The target is nucleoid-associated protein CH6_2945, from the Bacteroidota/Chlorobiota group.

Target sequence: MKIDLKEAMEMFQKMQAEFEKLKKESETKIFEGQSGAGMVIAKVNGNLEVVSLSISEQALSLGDKSLLEDLIIGAINQAIERAKEESSSLFQKFIGPFASSTGFNFNI

Starting nanobody, numbered sequentially along the chain: QVQLQESGGGLVQAGGSLRLSCVASGRIFSSDLTVWFRQAPGKERKFVAAIYRSKTNYAESVKGRFTISRDNAKNTVHLQMNSLKPEDTAVYYCHSVPLRRAYEYWGKGTQVTVSS

Co-folded model of the target and the binder:
């Protein structure tokens, strides 16, 4: 089988379009992280953007700015980790059919 | 492997006292936020007390009766429970928050039963 440059370009363009569609869908997905059993709740989207923070009165009443900052970081990191788990699954879903048809292993 | 183990629960008459302990193995948790929660049968888990360094915070229902403290040499957090009431009956859980990280730890709980 021989692939010319025009066919290769069209294949890459289709793959890029499908990837952008998946990225756009990913923006609408929400992942939640918590710290201190709900003292702080963070939400991120599938593109790892933080979209909300909820800070409880309980977290505020602890009266320690550094502690509150650390709780916020922890909630965000949990949300990000959950979003990364989804992205890893999406990458395998995207590359799997491509790897099958080309015989390449893109798994890193 | 990190494990939290609660101990010190039991049966006590109203007005009595118990001292709960939470011991961590597998890591030093002296800089964690440590929280006691309790859960009565069929009820949701509720905040009891928290300690972070020298700072403490208590649920209104336990203020003046419970004291949370930390023994860093033994990697242990305690909950001294005085003037116990039947409504304090619950499973008490230790919760450790390492801060800045995605993962937090729970103990398996210790039963506290306060008879009238």
């Amino acid at each position: 089988m021989k692939i010319d440059l025009k066919e290769a370009m069209e294949m890459f363009q289709k793959m890029q379009a499908e990837f952008e569609k998946l990225k756009k869908e990913s923006e609408t997905k929400i992942f939640e992280g918590q710290s201190g059993a709900g003292m702080v709740i963070a939400k991120v989207n599938g593109n790892l953007e933080v979209v909300s923070l909820s800070i409880s009165e309980q977290a505020l009443s602890l009266g320690d700015k550094s502690l509150l900052e650390d709780l916020i970081i922890g909630a965000i990191n949990q949300a990000i980790e959950r979003a990364k788990e989804e992205s890893s699954s999406l990458f395998q879903k995207f590359i799997g059919p491509f790897a099958s048809s080309t015989g390449f292993n893109f798994n890193i | 492997q990190v494990q939290l183990q609660e101990s010190g629960g039991g049966l006590v008459q109203a007005g009595g006292s118990l001292r709960l302990s939470c011991v961590a193995s597998g890591r030093i948790f002296s800089s964690d936020l440590t929280v006691w929660f309790r859960q009565a049968p069929g009820k949701e888990r509720k905040f009891v007390a928290a300690i972070y360094r020298s700072k403490t915070n208590y649920a209104e229902s336990v203020k003046g009766r419970f004291t949370i403290s930390r023994d860093n040499a033994k990697n242990t957090v305690h909950l001294q429970m005085n003037s116990l009431k039947p409504e304090d009956t619950a499973v008490y859980y230790c919760h450790s928050v390492p801060l800045r990280r995605a993962y937090e730890y729970w103990g398996k709980g210790t039963q506290v039963t306060v008879s009238s």

All structures and effects on binding are a model's predictions, presumably reasonable but never measured.

Step 1 makes A102Y in the binder's CDR3, which is predicted to be neutral. Ala102 rests against target Gln78 and Glu81 and hydrogen-bonds to Gln78 through its backbone, a bond that tyrosine preserves. The ring also reaches target Asn77, while binder Glu104 loses a hydrogen bond to target Ser35. The starting design remains the baseline.

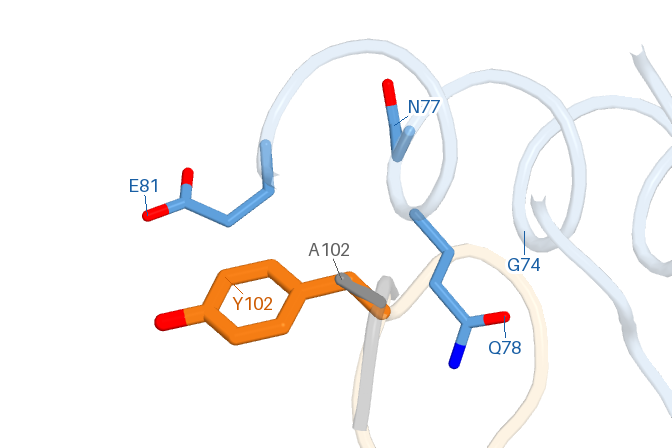
A102Y is shown with the old side chain in gray, the new one in orange, and target Asn77, Gln78 and Glu81 in blue. Each close-up shows one of several predicted models, with close polar atoms joined by dashes; the text follows the consensus of the predictions, so the two can differ.

Step 2 tries A50I+R100K, and the pair is predicted to be harmless but no improvement. Ile50 in CDR2 meets target Met39 and Leu62, though binder Asn57 loses contact with Leu62. Lys100 in CDR3 retains arginine's backbone hydrogen bonds and its packing against target Asp70 and Ile73, but not the salt bridge to Asp70. Gains and losses may cancel, and neither mutation is kept.

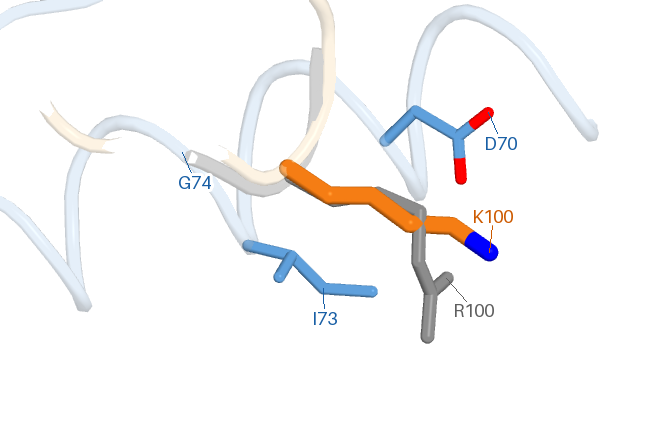
R100K is shown beside target Asp70, Ile73 and Gly74.

Step 3 introduces L33F in CDR1, with a strongly beneficial predicted effect. Leu33 touches target Leu67 and Leu71, whereas phenylalanine extends to Met39 and Leu62 as well. The larger nonpolar ring probably covers this hydrophobic patch more fully, outweighing hydrogen bonds lost by binder Asn57 and Glu104. L33F joins the baseline.

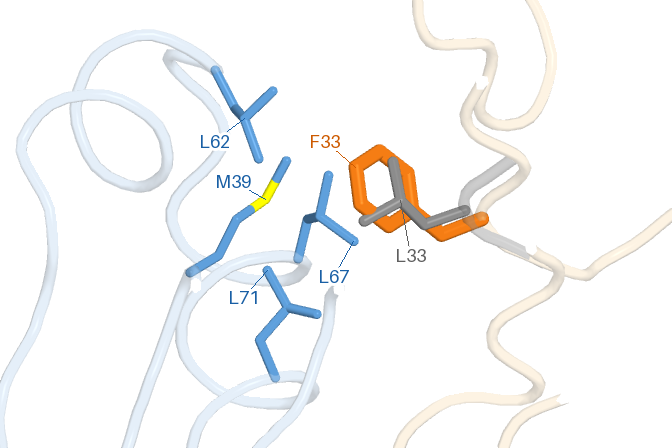
L33F is shown among target Met39, Leu62, Leu67 and Leu71.

In step 4, R100L is predicted to be very harmful. Arg100 lies along the target helix at Asp70 and Ile73, and with leucine the model finds no reliable binding arrangement. Since lysine is tolerated in step 2 without a salt bridge, a long, positive side chain near Asp70 may matter more than that particular bond. Arginine stays.

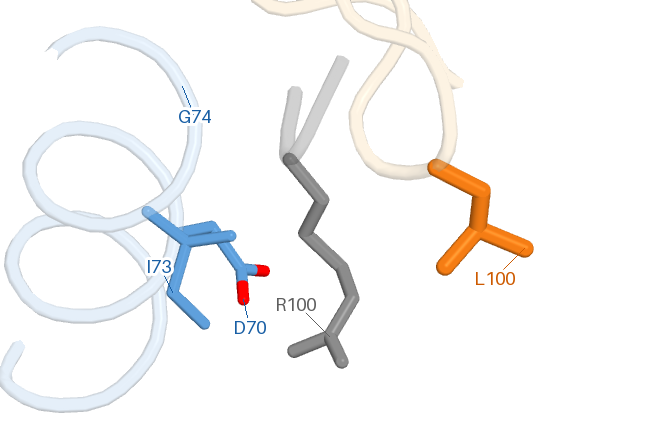
R100L is overlaid on the baseline pose near target Asp70 and Ile73.

Step 5 combines F33Y+K55R+R100Y+A102V, a set predicted to be severely deleterious. The complex is too uncertain for new contacts to be read. Plausible costs are a hydroxyl brought into the hydrophobic patch and the loss of the positive charge facing target Asp70, but no mutation is isolated. The set is discarded.

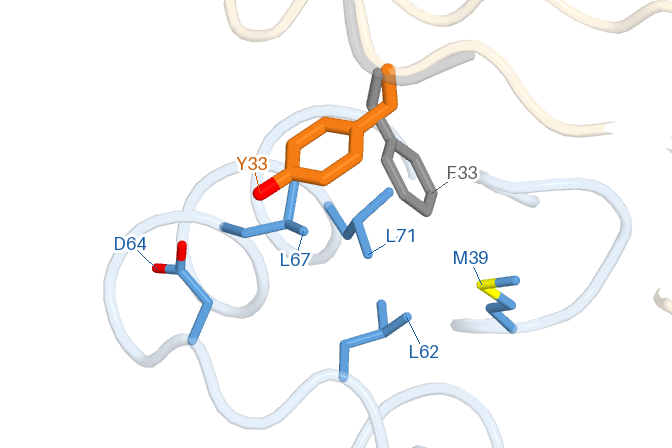
F33Y is overlaid on the baseline pose near target Met39, Leu62, Leu67 and Leu71.

For step 6, F33W+R100L+R101Y+A102G, the prediction is very harmful, and the baseline stands. The binder has no dependable placement. R100L is already damaging alone and could account for this, so little is learned about the accompanying mutations.

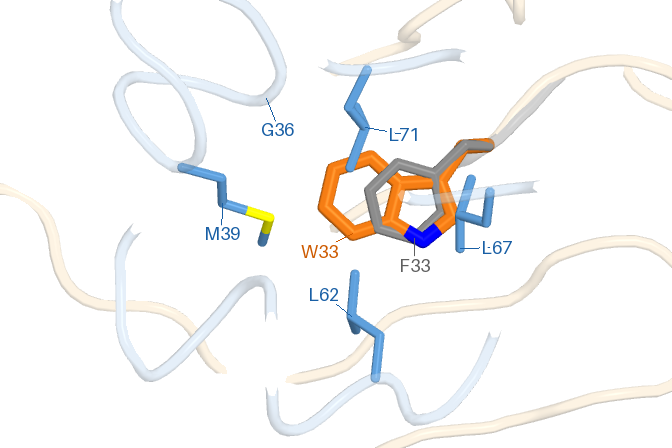
F33W is superimposed on the baseline pose beside target Met39, Leu62, Leu67 and Leu71.

Step 7 pairs R100F+E104M in CDR3 and is predicted to be strongly deleterious. Both charged residues become nonpolar, removing the groups that pair with target Asp70 and hydrogen-bond to the backbone of target Gly36. Either loss might explain why no convincing complex emerges. Both mutations are dropped.

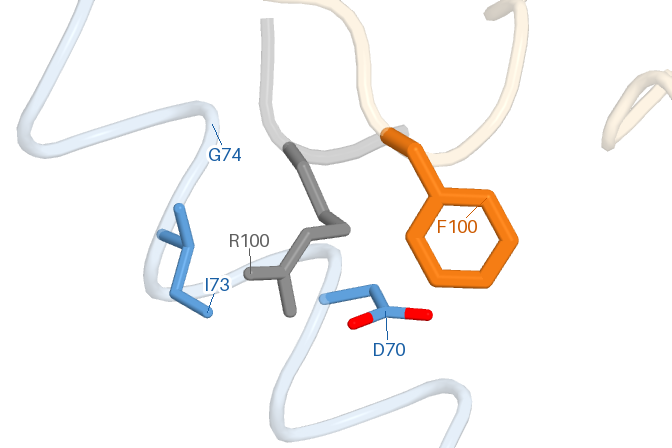
R100F is overlaid on the baseline pose near target Asp70 and Ile73.

Step 8 applies F33Q+N57K+L99G+R100N, which is predicted to be highly harmful. In the baseline, binder Phe33 and Leu99 both cover target Leu67 and Leu71. Glutamine and glycine would give up much of that nonpolar surface, although the variant's position is too doubtful to confirm this. It is set aside.

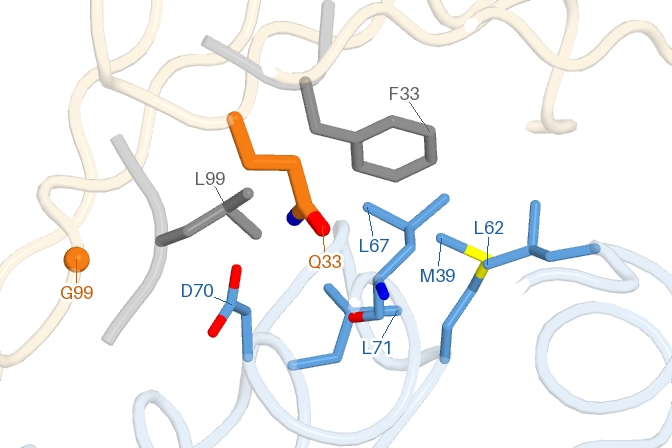
F33Q and L99G are shown with target Met39, Leu62, Leu67 and Leu71.

The mutations of step 9, Y52Q+N57D+R100K+E104L, are together predicted to be severely deleterious and are not retained. They replace the CDR2 residues touching target Leu67 and Leu62 and remove the carboxylate that bonds to target Gly36. Without a trustworthy structure, the cause remains open.

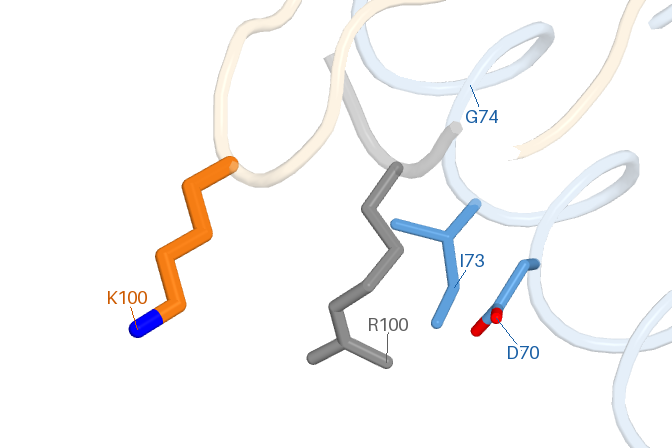
R100K is superimposed on the baseline pose beside target Asp70 and Ile73.

Step 10 tests F33Y+L99I+Y103D+E104L, with a very harmful predicted effect. Binder Tyr103 has no steady contact, but the other mutations alter the cover over target Leu67 and Leu71 and the polar link to Gly36. The model cannot place this variant with confidence, and the baseline is unchanged.

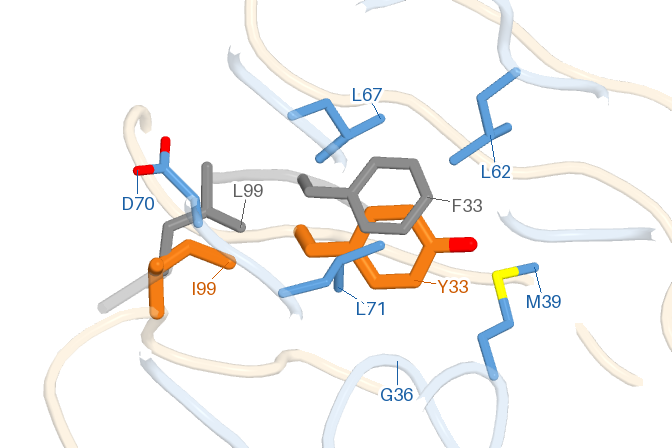
F33Y and L99I are shown with target Met39, Leu62, Leu67 and Leu71.

Step 11 makes K55G+A102G, which is predicted to be helpful. Lys55 in CDR2 by now only grazes target Gly63 and Asp64, so little is given up there. Gly102 loses alanine's packing but keeps the backbone bond to target Gln78, and binder Glu104 gains a hydrogen bond to the backbone of target Ala37. Added flexibility may let the loops settle better. Both glycines are carried forward.

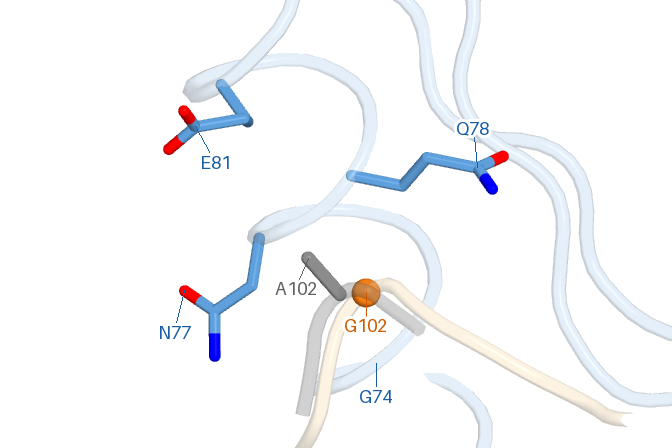
A102G is shown beside target Asn77, Gln78 and Glu81.

In step 12, E104R is predicted to be strongly deleterious. Glu104 hydrogen-bonds to target Ser35 and the backbone of Gly36 and Ala37, while the arginine variant has no reliable pose. A carboxylate can accept bonds from backbone NH groups, so the longer, hydrogen-donating arginine is probably a poor match for this loop. Glutamate stays.

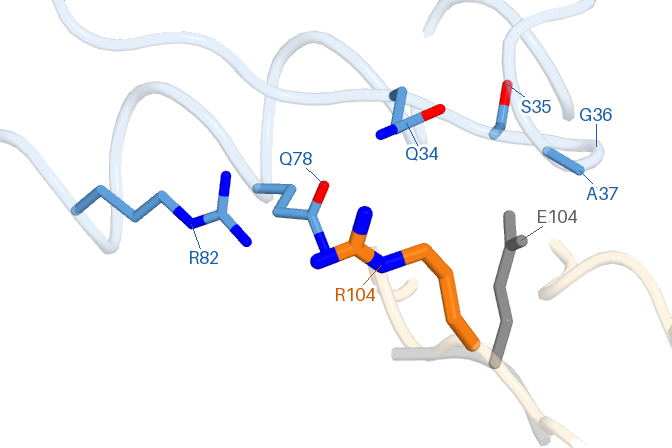
E104R is shown with target Gln34, Ser35, Gly36 and Ala37.

Step 13 tries H95Q+V97I in CDR3, and the predicted effect is harmful. Old and new side chains alike only brush the target around Gly36. Binder Glu104, however, loses its bond to target Ala37, which suggests that these neighbors influence how it sits. The pair is rejected.

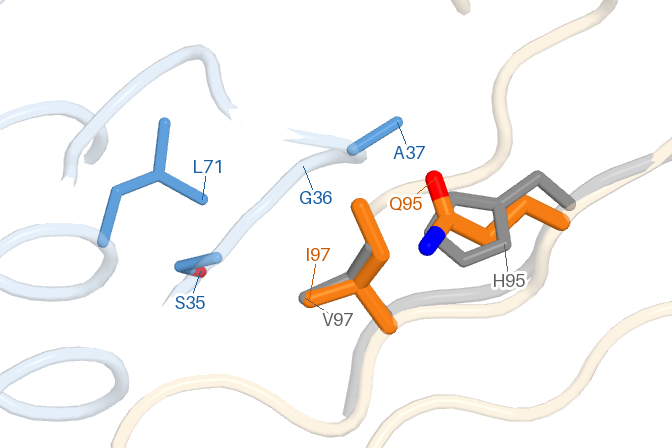
H95Q and V97I are shown near target Ser35, Gly36, Ala37 and Leu71.

Step 14 combines N57Y+H95R+R100K+G102H and is predicted to be very deleterious. Binder Asn57 had hydrogen-bonded to target Gln58 and Ser61, and larger residues at binder positions 95 and 102 might crowd the target near Gly36 and Gln78. No credible complex is available to separate these possibilities, and the baseline holds.

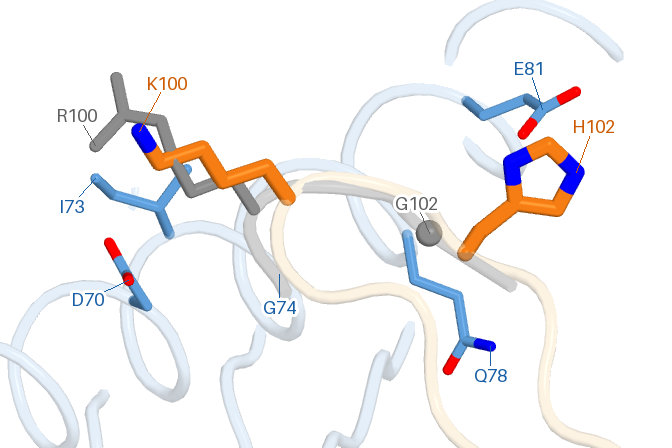
R100K and G102H are shown with target Asp70, Ile73, Gln78 and Glu81.

For step 15, R101T+E104H, the prediction is strongly harmful. Binder position 101 stays at the fringe of the interface. His104 bonds to the backbone of target Gln34 but forfeits glutamate's hydrogen bonds to Ser35, Gly36 and Ala37. In light of step 12, that exchange is the likelier cause. Neither mutation is kept.

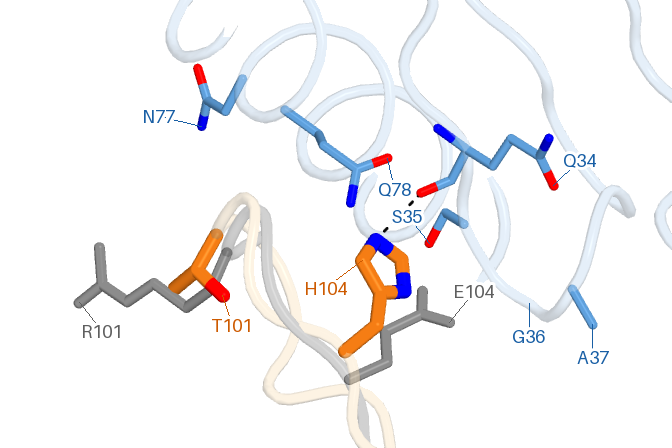
E104H and R101T are shown with target Gln34 to Ala37, Asn77 and Gln78.

Step 16 introduces S30D+N57Y+V97N+P98D, a set predicted to be beneficial. Tyr57 trades asparagine's bonds to target Gln58 and Ser61 for one to Asp64, and its ring lies against Leu62 and Leu67. Asn97 hydrogen-bonds to the backbone of target Gly36, which valine only skimmed. Neither new aspartate makes a steady contact.

Elsewhere, binder Tyr52 gains a hydrogen bond to target Asp70 as Arg100 loses its salt bridge and packing there, and binder Leu99 leaves target Leu67. Tyr57 and Asn97 are plausible contributors, but neither is tested alone, and N57Y also belongs to the unfavorable set in step 14. All four mutations enter the baseline.

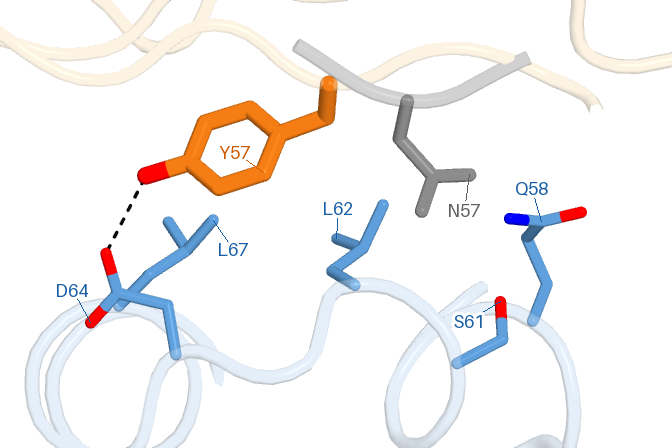
N57Y is shown among target Gln58, Ser61, Leu62, Asp64 and Leu67.

Step 17 pairs F33I+Y52M, with a severely deleterious predicted effect. Isoleucine probably cannot span the hydrophobic patch as Phe33 does, and methionine lacks the hydroxyl with which Tyr52 can bond to target Asp70. The binder's placement becomes uncertain, and both aromatic residues stay.

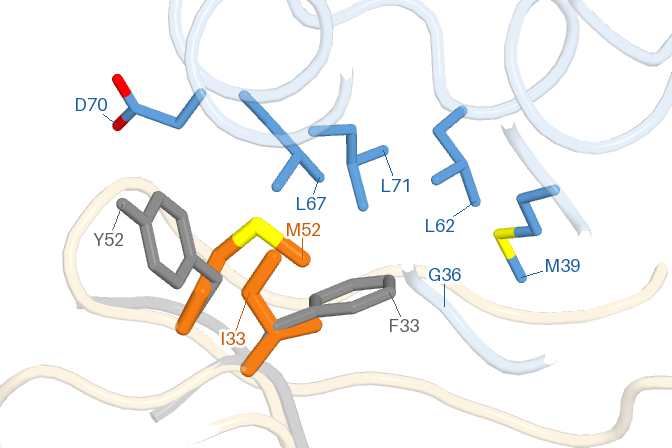
F33I and Y52M are overlaid on the baseline pose near target Met39, Leu67, Asp70 and Leu71.

Step 18 applies F33W+Y52P+Y57T+L99Y, which is predicted to be very harmful. Of phenylalanine's target partners, Trp33 retains only Leu71, and Pro52 scarcely reaches Leu67 or Asp70. Thr57 still bonds to target Asp64, but Tyr99 exchanges target Leu71 for Ile73, and binder His95 and Asn97 lose their hold on the Gly36 loop. The binder appears to shift as a whole, and the set is discarded.

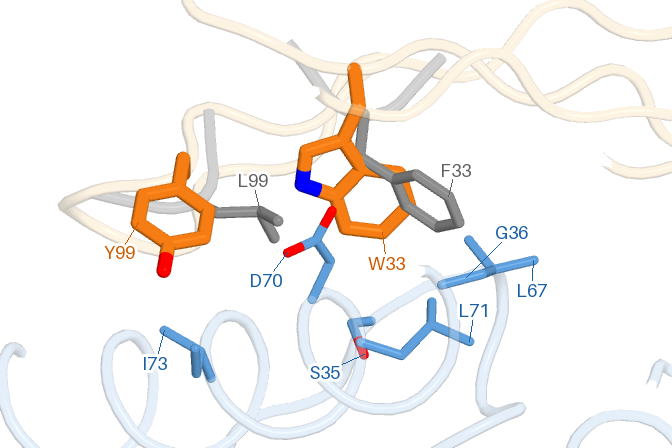
F33W and L99Y are shown near target Leu67, Asp70, Leu71 and Ile73, with the old binder laid onto the new pose.

The best design is that of step 16, which carries S30D+L33F+K55G+N57Y+V97N+P98D+A102G. It is predicted to bind far better than the starting nanobody, with moderate confidence in the modelled interface.

Final sequence: QVQLQESGGGLVQAGGSLRLSCVASGRIFDSDFTVWFRQAPGKERKFVAAIYRSGTYYAESVKGRFTISRDNAKNTVHLQMNSLKPEDTAVYYCHSNDLRRGYEYWGKGTQVTVSS

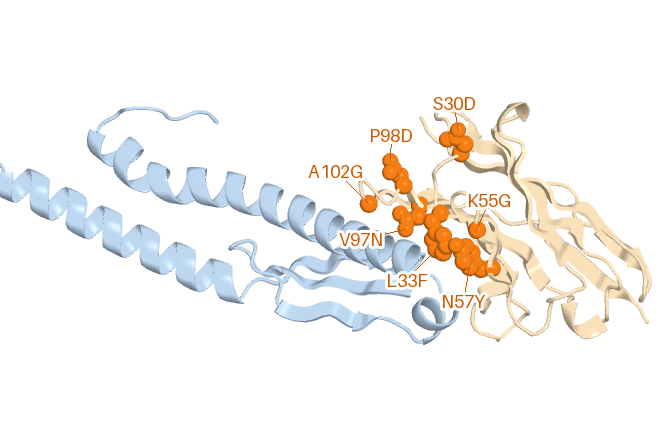
The final complex is shown with the target in pale blue, the binder in pale orange and the mutated side chains as orange spheres.

The predictions favor a binder that covers the target's hydrophobic patch of Met39, Leu62, Leu67 and Leu71. Phenylalanine at binder position 33 is the best-supported choice, surrounded by Phe47, Tyr52, Tyr57 and Leu99. The tyrosines also suit the patch's acidic rim, bonding to target Asp70 and Asp64, while binder Arg53 forms a salt bridge with Asp70.

The target segment from Gln34 to Ala37 appears to want hydrogen-bonding partners, chiefly binder Glu104 and also Asn97, with Phe37, His95 and Trp106 packed around target Ala37. Binder position 102 bonds to target Gln78 through its backbone, so glycine suffices.

The clearest things to avoid are arginine at binder position 104 and leucine at 100, where only long, positive side chains fare well, although Arg100 has no salt bridge in the final model. Every variant that replaces Phe33 or Tyr52 is also predicted to bind much worse, but each carries other mutations that may share the blame.